# Fitting an antibody to the helical face of ribosomal protein S15

A helical surface that mixes hydrophobic side chains with charged and polar ones poses a double problem: a binder has to cover the greasy patches while making up for the water it strips from their neighbours. The target here, 30S ribosomal protein S15 from Candidatus Legionella polyplacis, presented such a surface to an antibody Fv.

Target sequence: MSNDSYIVKENINYDTGSVDVQISLMTSRIKYLTDHFKNNRNDFHSKLGLKKLVNKRKKLLKYLKRTNIDKYKEIIDNLNLRDSY

Starting design: VH: QVQLQQSGPELVRPGASVKISCKASGYNFTSYLMNWVKQRPGQGLEWIGWIYPLSGVTKYNEKFKGKATLTVDKSSSTAFMQLSSLTSEDSAVYFCATGFDLDLSYWGQGTTVTVSS VL: DIVMTQAAFSNPVTLGTSASISCRSSKSIVDSFGFTYLYWYLQRPGQSPQLLIYRVSNRASGVPDRFSGSGSGTDFALRISRVEAEDVGVYYCGQSLNGLFTFGTGTKLELK

Folding the sequences together gives this model.
């Protein structure tokens, strides 16, 4: 509880969907934006959004690994992510 | 090629329940939200809710809490919506729809539910 | 709830001319990452809805380039250049901020 204060703030700031759904949505968006940048170099707003998304997903994955290792492994496998969080 | 194939039309009595299905193919079923959308005759689109098939987590439009229940069968890549305590207001076409980023890129053909009074 | 407002009818258009359909959201639909969750769908008579435009201005796969989306803040538009007979139908704007979807009531495109 004490080391989760910033995560509690983040949960207050957005829809209360579960952490695994948020990670899935962020992963889909990251994949889309990564492909978009290969073909559309001038979209600077999307580049900033992509960096924010990657950082936020990293935080959520670290949180999930710490709090529910079985769900973490399940989502990593489902989304084809490296287990490096 | 992504396809969403829905179950056939339903004719039901008031007060009964009905369960309609949406079989997905051509993509990783557990990676994307499955949405359900209602359209009454001559009316617009109304979002019911989504389910995340990997974990079964759901989100509902408040209007449909207690009316709709969303489930999945991961092994058959099939999503289900159960409608309970049917009234004439539930007579509509119901669509399943999915997309990769909170969009609705792919739609089923629709399932007509008719509640006879 | 975020209410999406559309007029029920566009002005009737002649084949080959342009049409514009407006949509207004009751609140900002921009998330904390800077993405605007505004979408356009076409439902032709007797068919399922079809995604045309995602995130304001991006055409979905297979959508002709005569369809374009624009807007910012709370005011959005879909433009159809060189309207064809197959463009007849009802156009819905929609938003999905925070995983909560709402649709406009639809704008019917009619030919003269």
């Amino acid at each position: 509880m004490s080391n989760d204060s910033y995560i509690v703030k983040e949960n207050i700031n957005y829809d209360t969907g579960s952490v695994d759904v948020q990670i899935s949505l962020m992963t889909s968006r990251i994949k889309y934006l990564t492909d978009h940048f290969k073909n559309n170099r001038n979209d600077f707003h999307s580049k900033l959004g992509l960096k924010k998304l990657v950082n936020k997903r990293k935080k959520l994955l670290k949180y999930l690994k710490r709090t529910n290792i079985d769900k973490y492994k399940e989502i990593i496998d489902n989304l084809n992510l490296r287990d490096s969080y | 090629q992504v396809q969403l194939q829905q179950s056939g039309p339903e004719l039901v009595r008031p007060g009964a329940s009905v369960k309609i299905s949406c079989k997905a193919s051509g993509y990783n079923f557990t990676s994307y939200l499955m949405n359900w959308v209602k359209q009454r005759p001559g009316q617009g689109l109304e979002w019911i809710g989504w389910i995340y098939p990997l974990s079964g987590v759901t989100k509902y439009n408040e209007k449909f809490k207690g009316k709709a229940t969303l489930t999945v069968d991961k092994s058959s890549s099939t999503a289900f919506m159960q409608l309970s305590s049917l009234t004439s207001e539930d007579s509509a076409v119901y669509f399943c729809a999915t997309g990769f980023d909170l969009d609705l890129s792919y739609w089923g053909q629709g399932t007509t539910v008719t509640v006879s009074s | 709830d975020i209410v999406m407002t559309q007029a029920a009818f566009s002005n009737p258009v002649t084949l080959g001319t342009s049409a514009s359909i407006s949509c207004r959201s009751s609140k900002s639909i921009v998330d904390s990452f800077g993405f605007t969750y505004l979408y356009w769908y076409l439902q032709r008579p007797g068919q399922s809805p079809q995604l045309l435009i995602y995130r304001v201005s991006n055409r979905a796969s297979g959508v002709p380039d005569r369809f374009s989306g624009s807007g910012s803040g709370t005011d959005f538009a879909l433009r159809i250049s060189r309207v064809e007979a197959e463009d007849v139908g009802v156009y819905y704007c929609g938003q999905s901020l925070n995983g909560l979807f709402t649709f406009g009531t639809g704008t019917k495109l009619e030919l003269k």

Antibody residues are marked HC (heavy chain) or LC (light chain), and unmarked residues belong to the target. Numbering runs sequentially along each chain and follows no antibody scheme. At the start, the heavy chain lay across Val21, Ser24, Leu25 and Asn78, the light chain reached Leu53 and its neighbours, and both met Arg29 and Tyr32.

A script chose the substitutions, applying each step to the best design so far. All structures and outcomes were computed, and none was confirmed by experiment.

## 1. HC F100P

HC F100P, in CDR-H3, was predicted to be helpful. The phenylalanine had rested against Tyr32 and made a backbone hydrogen bond to Ser28, whereas proline only grazed Ser28. LC Asn58 gained a hydrogen bond to Tyr32, and LC Tyr37 lost its packing against Arg29. These contacts do not clearly explain the gain, although a compact, rigid residue may suit the loop. The proline was kept.

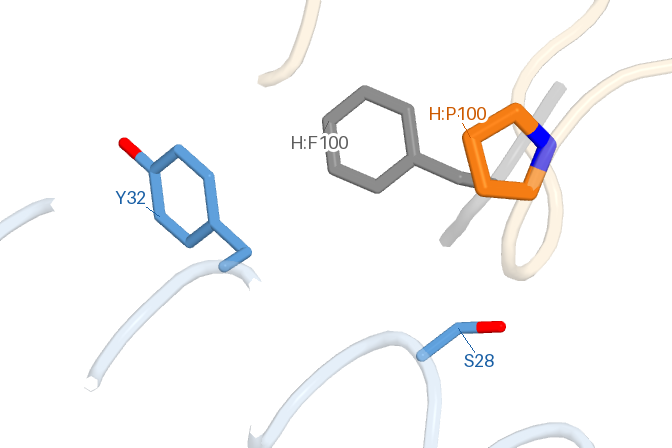
HC F100P beside Ser28 and Tyr32, with the old side chain in gray, the new one in orange and target residues in blue. In every panel, a dashed line is a polar contact in that particular model; the text follows the consensus of the predictions, so the two can differ.

## 2. LC D31T

With LC D31T, in CDR-L1, computed binding went down sharply. The aspartate had formed a salt bridge with Arg29, which neutral threonine cannot do. The variant could not be placed reliably on the target, so the lost charge is only a likely cause. The aspartate stayed.

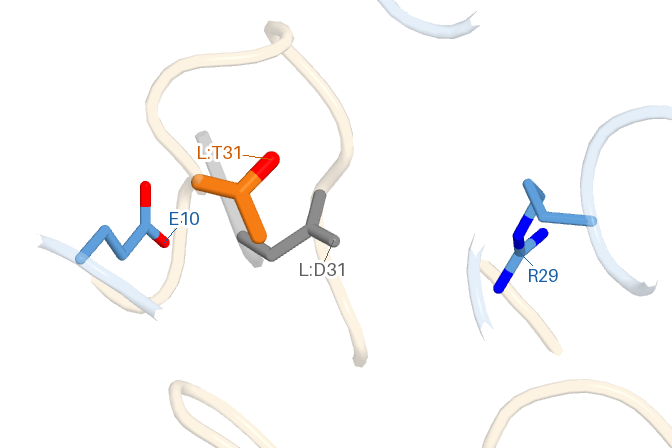
LC D31T with target residues Glu10 and Arg29.

## 3. HC T30L and LC F33Y/Y37R

Combining HC T30L with LC F33Y/Y37R was predicted to destabilize the complex. HC Leu30 lost the threonine's hydrogen bonds to Asn78. LC Tyr33 covered Met26, Lys52, Leu53 and Lys56 as phenylalanine had, while LC Arg37 put a positive charge beside Arg29 in place of a hydrogen bond. Repulsion and the lost bonds could both have contributed. None of the substitutions was kept.

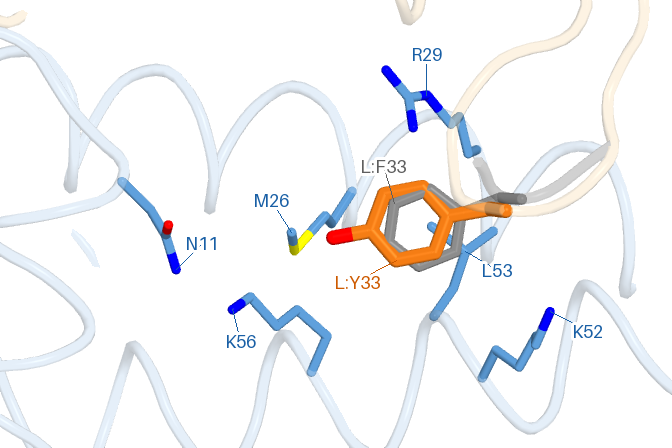
LC F33Y among target residues including Met26, Lys52, Leu53 and Lys56.

## 4. HC D101Y and LC R55F/N58F

The variant carrying HC D101Y and LC R55F/N58F was inferior by the score. All the new rings gathered against Tyr32, with LC Phe55 also touching Arg29 and LC Phe58 reaching His36. In exchange, the salt bridge from HC Asp101 to Arg29 and the hydrogen bond from LC Asn58 to Tyr32 disappeared. Added aromatic contact apparently did not repay the polar losses, and the set was dropped.

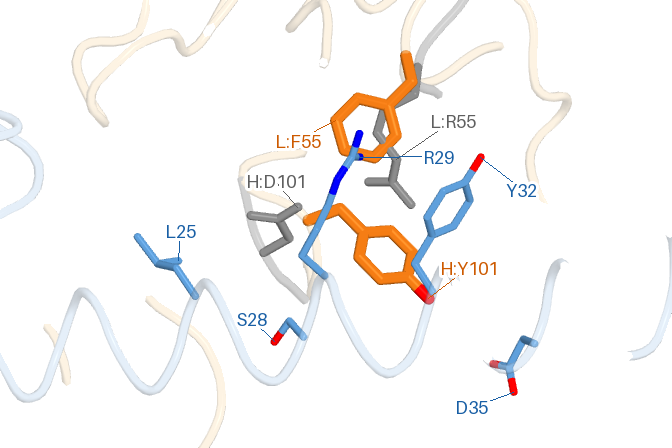
HC D101Y and LC R55F near target residues Ser28, Arg29 and Tyr32.

## 5. LC Y37D

Computed binding went up with LC Y37D. A hydrogen bond from this CDR-L1 position to Arg29 became a salt bridge. Tyr32 lost its bond to LC Asn58 but gained one to HC Asp103, along with contact from HC Pro100 and HC Asp101. The benefit could have come from the complementary charge, from removing a bulky ring, or from both. The aspartate was carried forward.

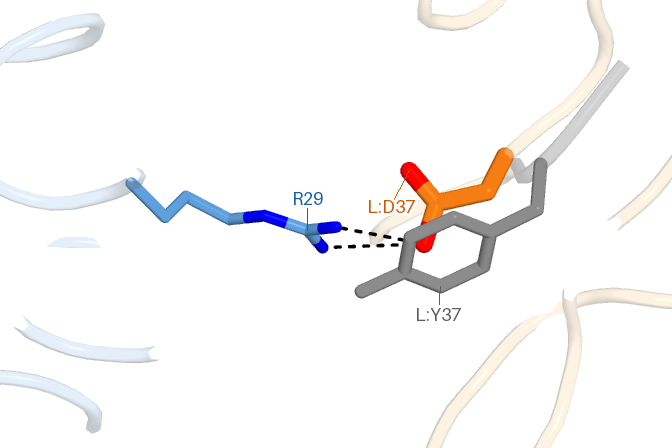
LC Y37D beside target Arg29.

## 6. HC P100W

HC P100W was predicted to be harmful. Tryptophan made a backbone hydrogen bond to Ser28 but gave up the proline's contact with Tyr32. HC Asp101 lost its own bond to Ser28, and the bonding around Asn78 rearranged. Since phenylalanine had also done worse than proline, this position probably accommodates large rings poorly. Proline remained.

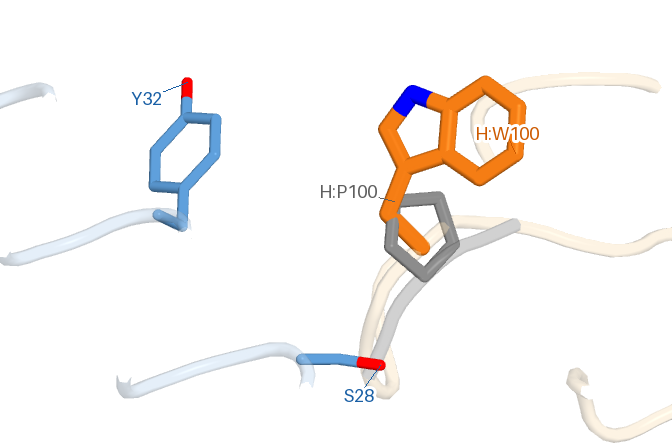
HC P100W with target residues Ser28 and Tyr32.

## 7. HC S31N/W50T/Y52H

The HC S31N/W50T/Y52H variant was predicted to bind far more weakly. HC Asn31 lost the backbone hydrogen bond to Ser24, and HC Thr50 lost the tryptophan's contact with Thr16 and Val21. HC His52 touched Val21 and bonded to Ser24 but no longer covered Asp20 or Ile75. The antibody shifted, shedding hydrogen bonds to Asn78. Shrinking the aromatic side chains may have undermined this area, though no single substitution can be blamed. All were discarded.

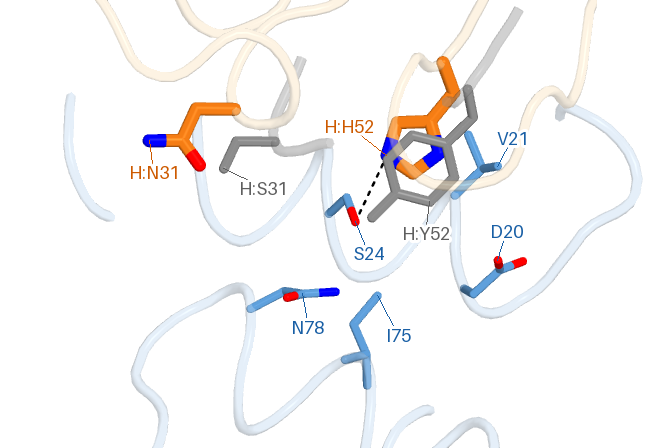
HC Y52H and HC S31N with target residues Asp20, Val21, Ser24, Ile75 and Asn78.

## 8. LC D31L

LC D31L lowered computed binding and was not kept. Leucine made only glancing contact with Arg29 where aspartate had formed a salt bridge, and LC Phe33 came away from Met26. A polar and a hydrophobic replacement had now both done worse, suggesting that the negative charge itself mattered here.

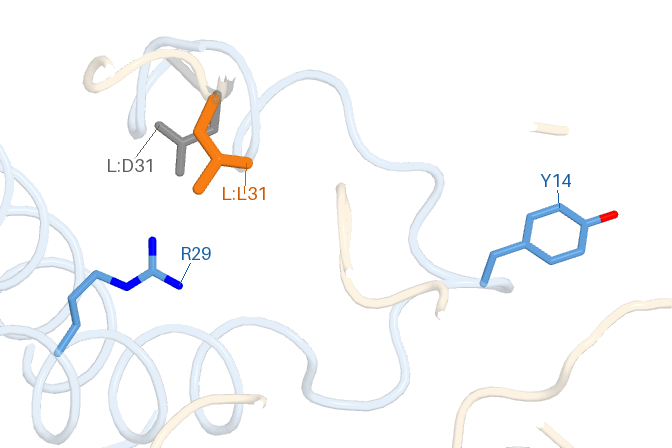
LC D31L near target residues Tyr14 and Arg29.

## 9. HC L54I

HC L54I, in CDR-H2, was predicted to destabilize the complex severely. Leucine had nestled against Glu74, Ile75 and Asn78, while isoleucine only skimmed Lys31, Asn78, Leu79 and Asn80. HC Asn28 and HC Thr30 also lost their hydrogen bonds to Asn78. The side chains are isomers, so shape is the likely cause: branching nearer the backbone may have spoiled the fit. Leucine was retained.

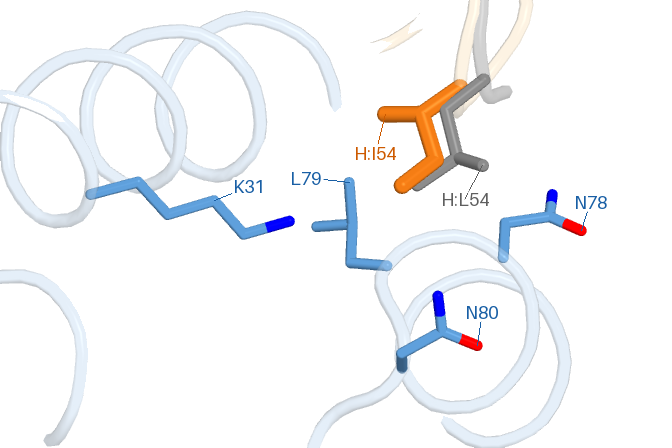
HC L54I near target residues Lys31, Asn78, Leu79 and Asn80, with the old binder laid onto the new pose.

## 10. HC T30N

HC T30N, in CDR-H1, was predicted to be harmless but brought no gain. Asparagine preserved the backbone hydrogen bond to Asn78 and lost the one from the threonine side chain, which therefore seemed to contribute little. Threonine stayed in the design.

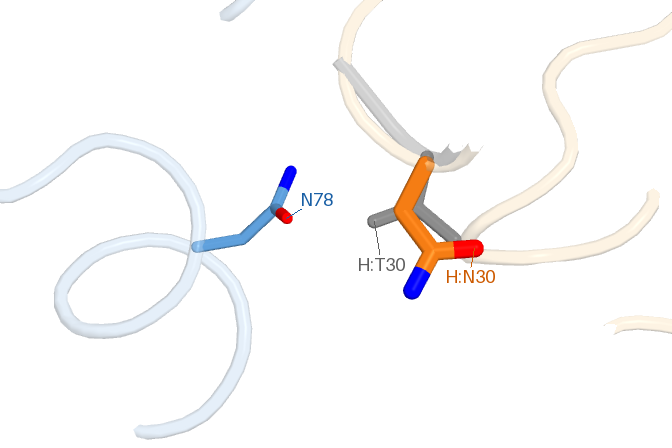
HC T30N beside target Asn78.

## 11. HC S31V/Y52F and LC Y54F

Together, HC S31V/Y52F and the framework substitution LC Y54F were predicted to stabilize the complex. HC Val31 kept the backbone hydrogen bond to Ser24 and added packing against Asn78 and Leu79. The phenylalanines touched the same residues as the tyrosines before them.

Elsewhere, Tyr32 exchanged contact with HC Pro100 for contacts with LC Arg55 and LC Asn58, and some hydrogen bonding to Asn78 was lost. The valine's added nonpolar surface is a plausible source of the gain, but this step did not isolate it. All three substitutions were carried forward.

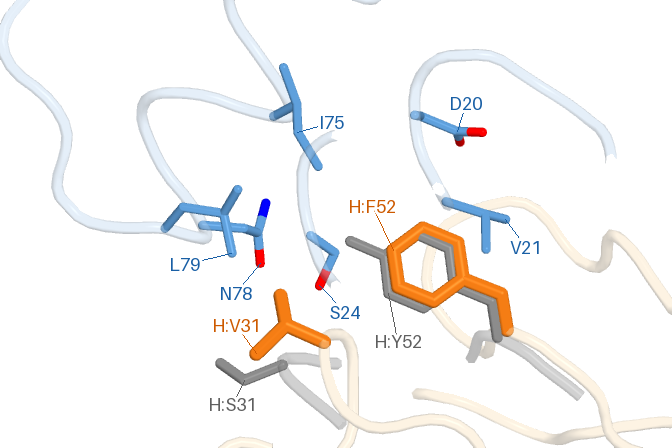
HC Y52F and HC S31V with target residues Asp20, Val21, Ser24, Ile75, Asn78 and Leu79.

## 12. HC V31I

Computed binding hardly moved with HC V31I. Isoleucine reproduced the valine's contacts with Ser24, Asn78 and Leu79, while HC Asn28 lost a hydrogen bond to the Asn78 backbone. There seemed to be room for the extra carbon but no reward for it, and valine remained.

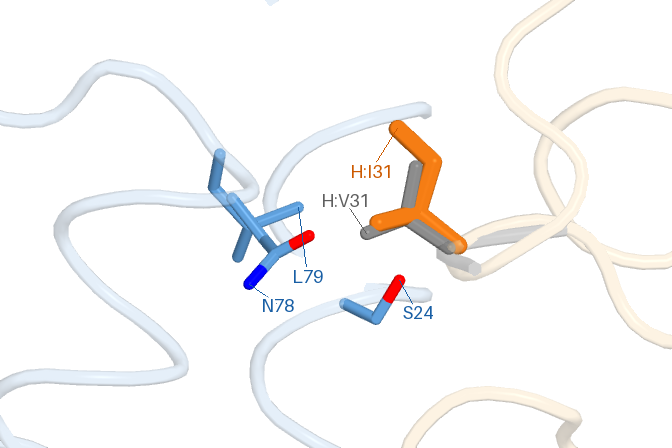
HC V31I with target residues Ser24, Asn78 and Leu79.

## 13. LC S32T

LC S32T was neither superior nor inferior by the score. Serine had lain at the fringe of Ile12 and Lys52, whereas threonine settled against Tyr14, as did LC Asn98. Extra contact with this target loop appeared to be worth little, and the substitution was not adopted.

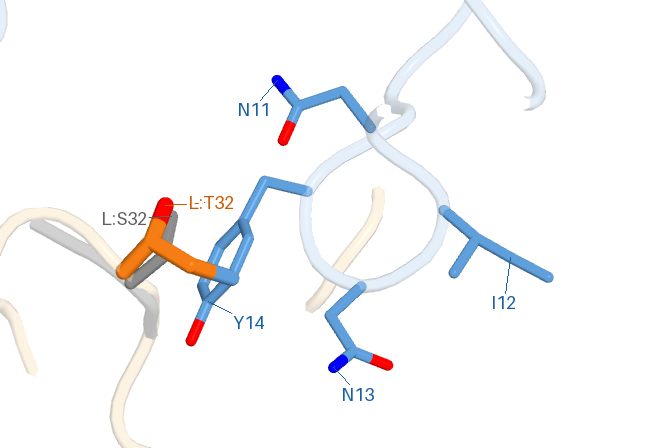
LC S32T beside target residues Asn11, Ile12, Asn13 and Tyr14.

## 14. LC G34H

LC G34H left predicted binding about where it was. Glycine had brushed His45, and histidine merely brushed Lys52. Neither engaged the target closely, which may be why so large a change in size was tolerated. Glycine was kept.

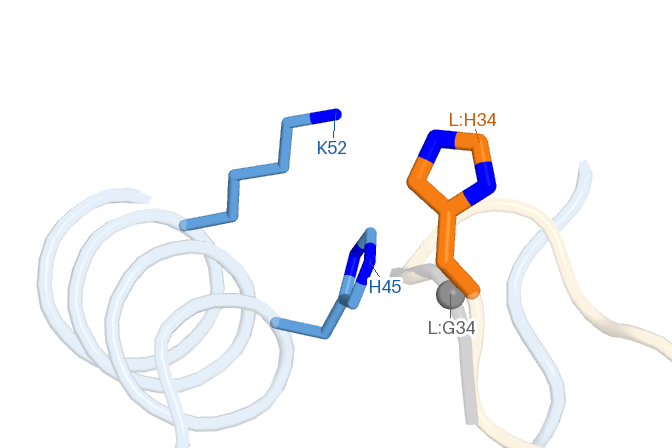
LC G34H with target residues His45 and Lys52.

## 15. HC S55G

HC S55G was predicted to be neutral. The serine's hydrogen bond to Asp20 disappeared, leaving faint contact with Asp20 and Lys71. Such a bond can be worth little when water readily replaces it, as may have been the case here. The best design so far retained serine.

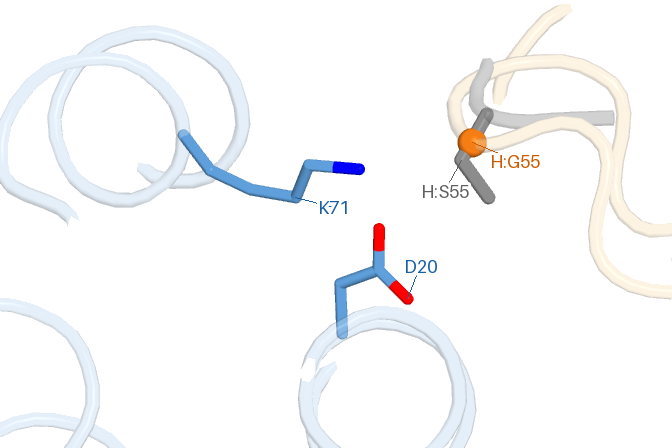
HC S55G near target residues Asp20 and Lys71.

## 16. HC V31I and LC D37L/F54Y

HC V31I with LC D37L/F54Y made little difference to computed binding. HC Ile31 and LC Tyr54 kept their predecessors' contacts, but LC Leu37 gave up the salt bridge and scarcely reached Arg29. Tyr32 traded LC Arg55 and LC Asn58 for HC Pro100 and HC Asp103. Either these changes offset the lost charge, or the gain in step 5 owed more to removing tyrosine than to adding an acid. The set was not carried forward.

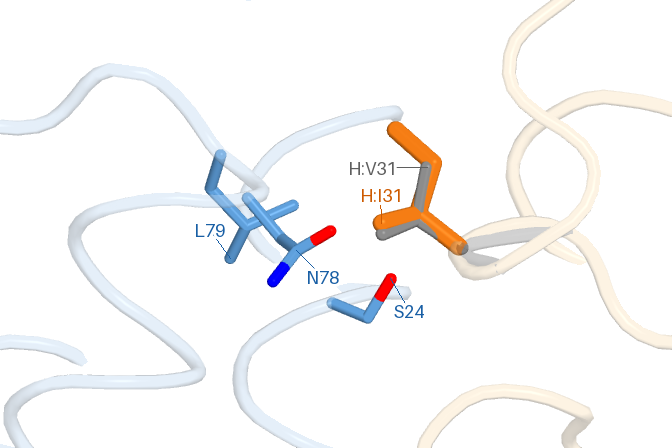
HC V31I beside target residues Ser24, Asn78 and Leu79.

## 17. HC F52Y and LC F54Y/F101L

The variant with HC F52Y and LC F54Y/F101L was about level by the score and was not adopted. HC Tyr52 lost contact with Ile75 but bonded to Asn78, LC Tyr54 still lay against Tyr32, and LC position 101 had no lasting target contact before or after. Among other shifts, HC Val31 left Leu79 and HC Thr30 regained its backbone bond to Asn78. Restoring both tyrosines at no evident cost points toward HC S31V as the useful part of step 11, although the accompanying LC F101L leaves some doubt.

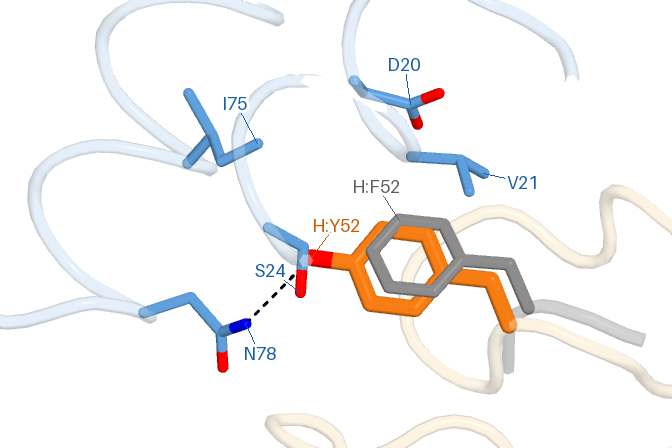
HC F52Y with target residues Asp20, Val21, Ser24, Ile75 and Asn78.

## 18. HC F52L

With HC F52L, the antibody was predicted to bind more weakly. Leucine still met Asp20 and Val21 but no longer Ser24 or Ile75, and a new salt bridge from HC Lys74 to target Glu74 did not make up the difference. Spanning this patch probably takes a broad, flat ring. Phenylalanine stayed.

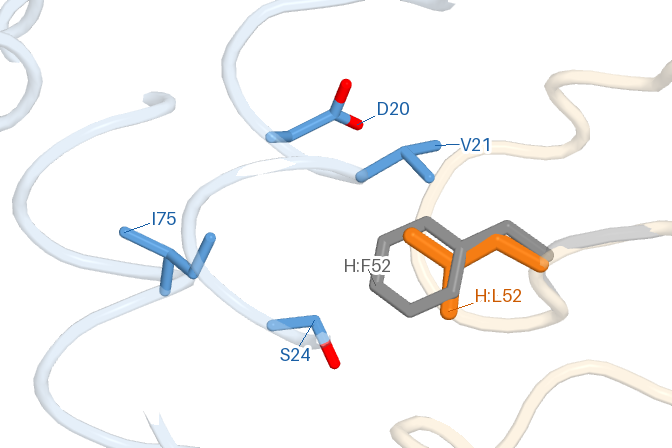
HC F52L among target residues Asp20, Val21, Ser24 and Ile75.

## The resulting design

The best design overall came from step 11 and carried HC S31V/Y52F/F100P and LC Y37D/Y54F. It was far superior to the start by the score, and its interface was modelled with confidence.

Final design: VH: QVQLQQSGPELVRPGASVKISCKASGYNFTVYLMNWVKQRPGQGLEWIGWIFPLSGVTKYNEKFKGKATLTVDKSSSTAFMQLSSLTSEDSAVYFCATGPDLDLSYWGQGTTVTVSS VL: DIVMTQAAFSNPVTLGTSASISCRSSKSIVDSFGFTDLYWYLQRPGQSPQLLIFRVSNRASGVPDRFSGSGSGTDFALRISRVEAEDVGVYYCGQSLNGLFTFGTGTKLELK

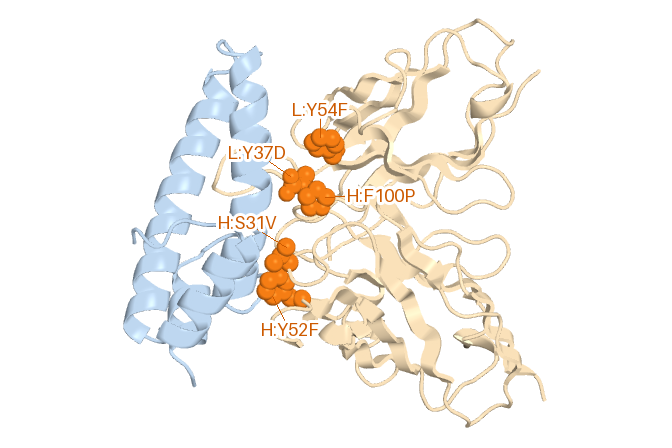
The whole final complex, with the target in pale blue, the binder in pale orange and side chains that differ from the start as orange spheres.

## What this target wants from a binder

Around Arg29, the predictions favored acidic side chains. The clearest case was LC Asp31, where both neutral replacements did worse. HC Asp101 also formed a salt bridge but was never changed alone. At LC position 37, aspartate beat tyrosine, yet leucine was tolerated alongside other substitutions.

Across Val21, Ser24, Ile75, Asn78 and Leu79, they favored closely fitted packing: phenylalanine or tyrosine at HC 52, leucine at HC 54, and probably valine or isoleucine at HC 31. Near Ser28 and Tyr32, proline was preferred at HC 100. HC Trp50 on Val21, HC Leu33 and HC Leu102 on Leu25, and LC Phe33 and LC Phe35 around Leu53 extended the modelled interface, though their individual worth was not established. HC 30, HC 55, LC 32 and LC 34 each accepted a substitution without benefit.

The predictions argued against removing the charge at LC 31, placing a large ring at HC 100, shrinking HC 52 to leucine, or using isoleucine at HC 54. With less certainty, because the evidence came from combined substitutions, they also disfavored adding positive charge beside Arg29 and trading the polar partners of Arg29 and Tyr32 for aromatic bulk.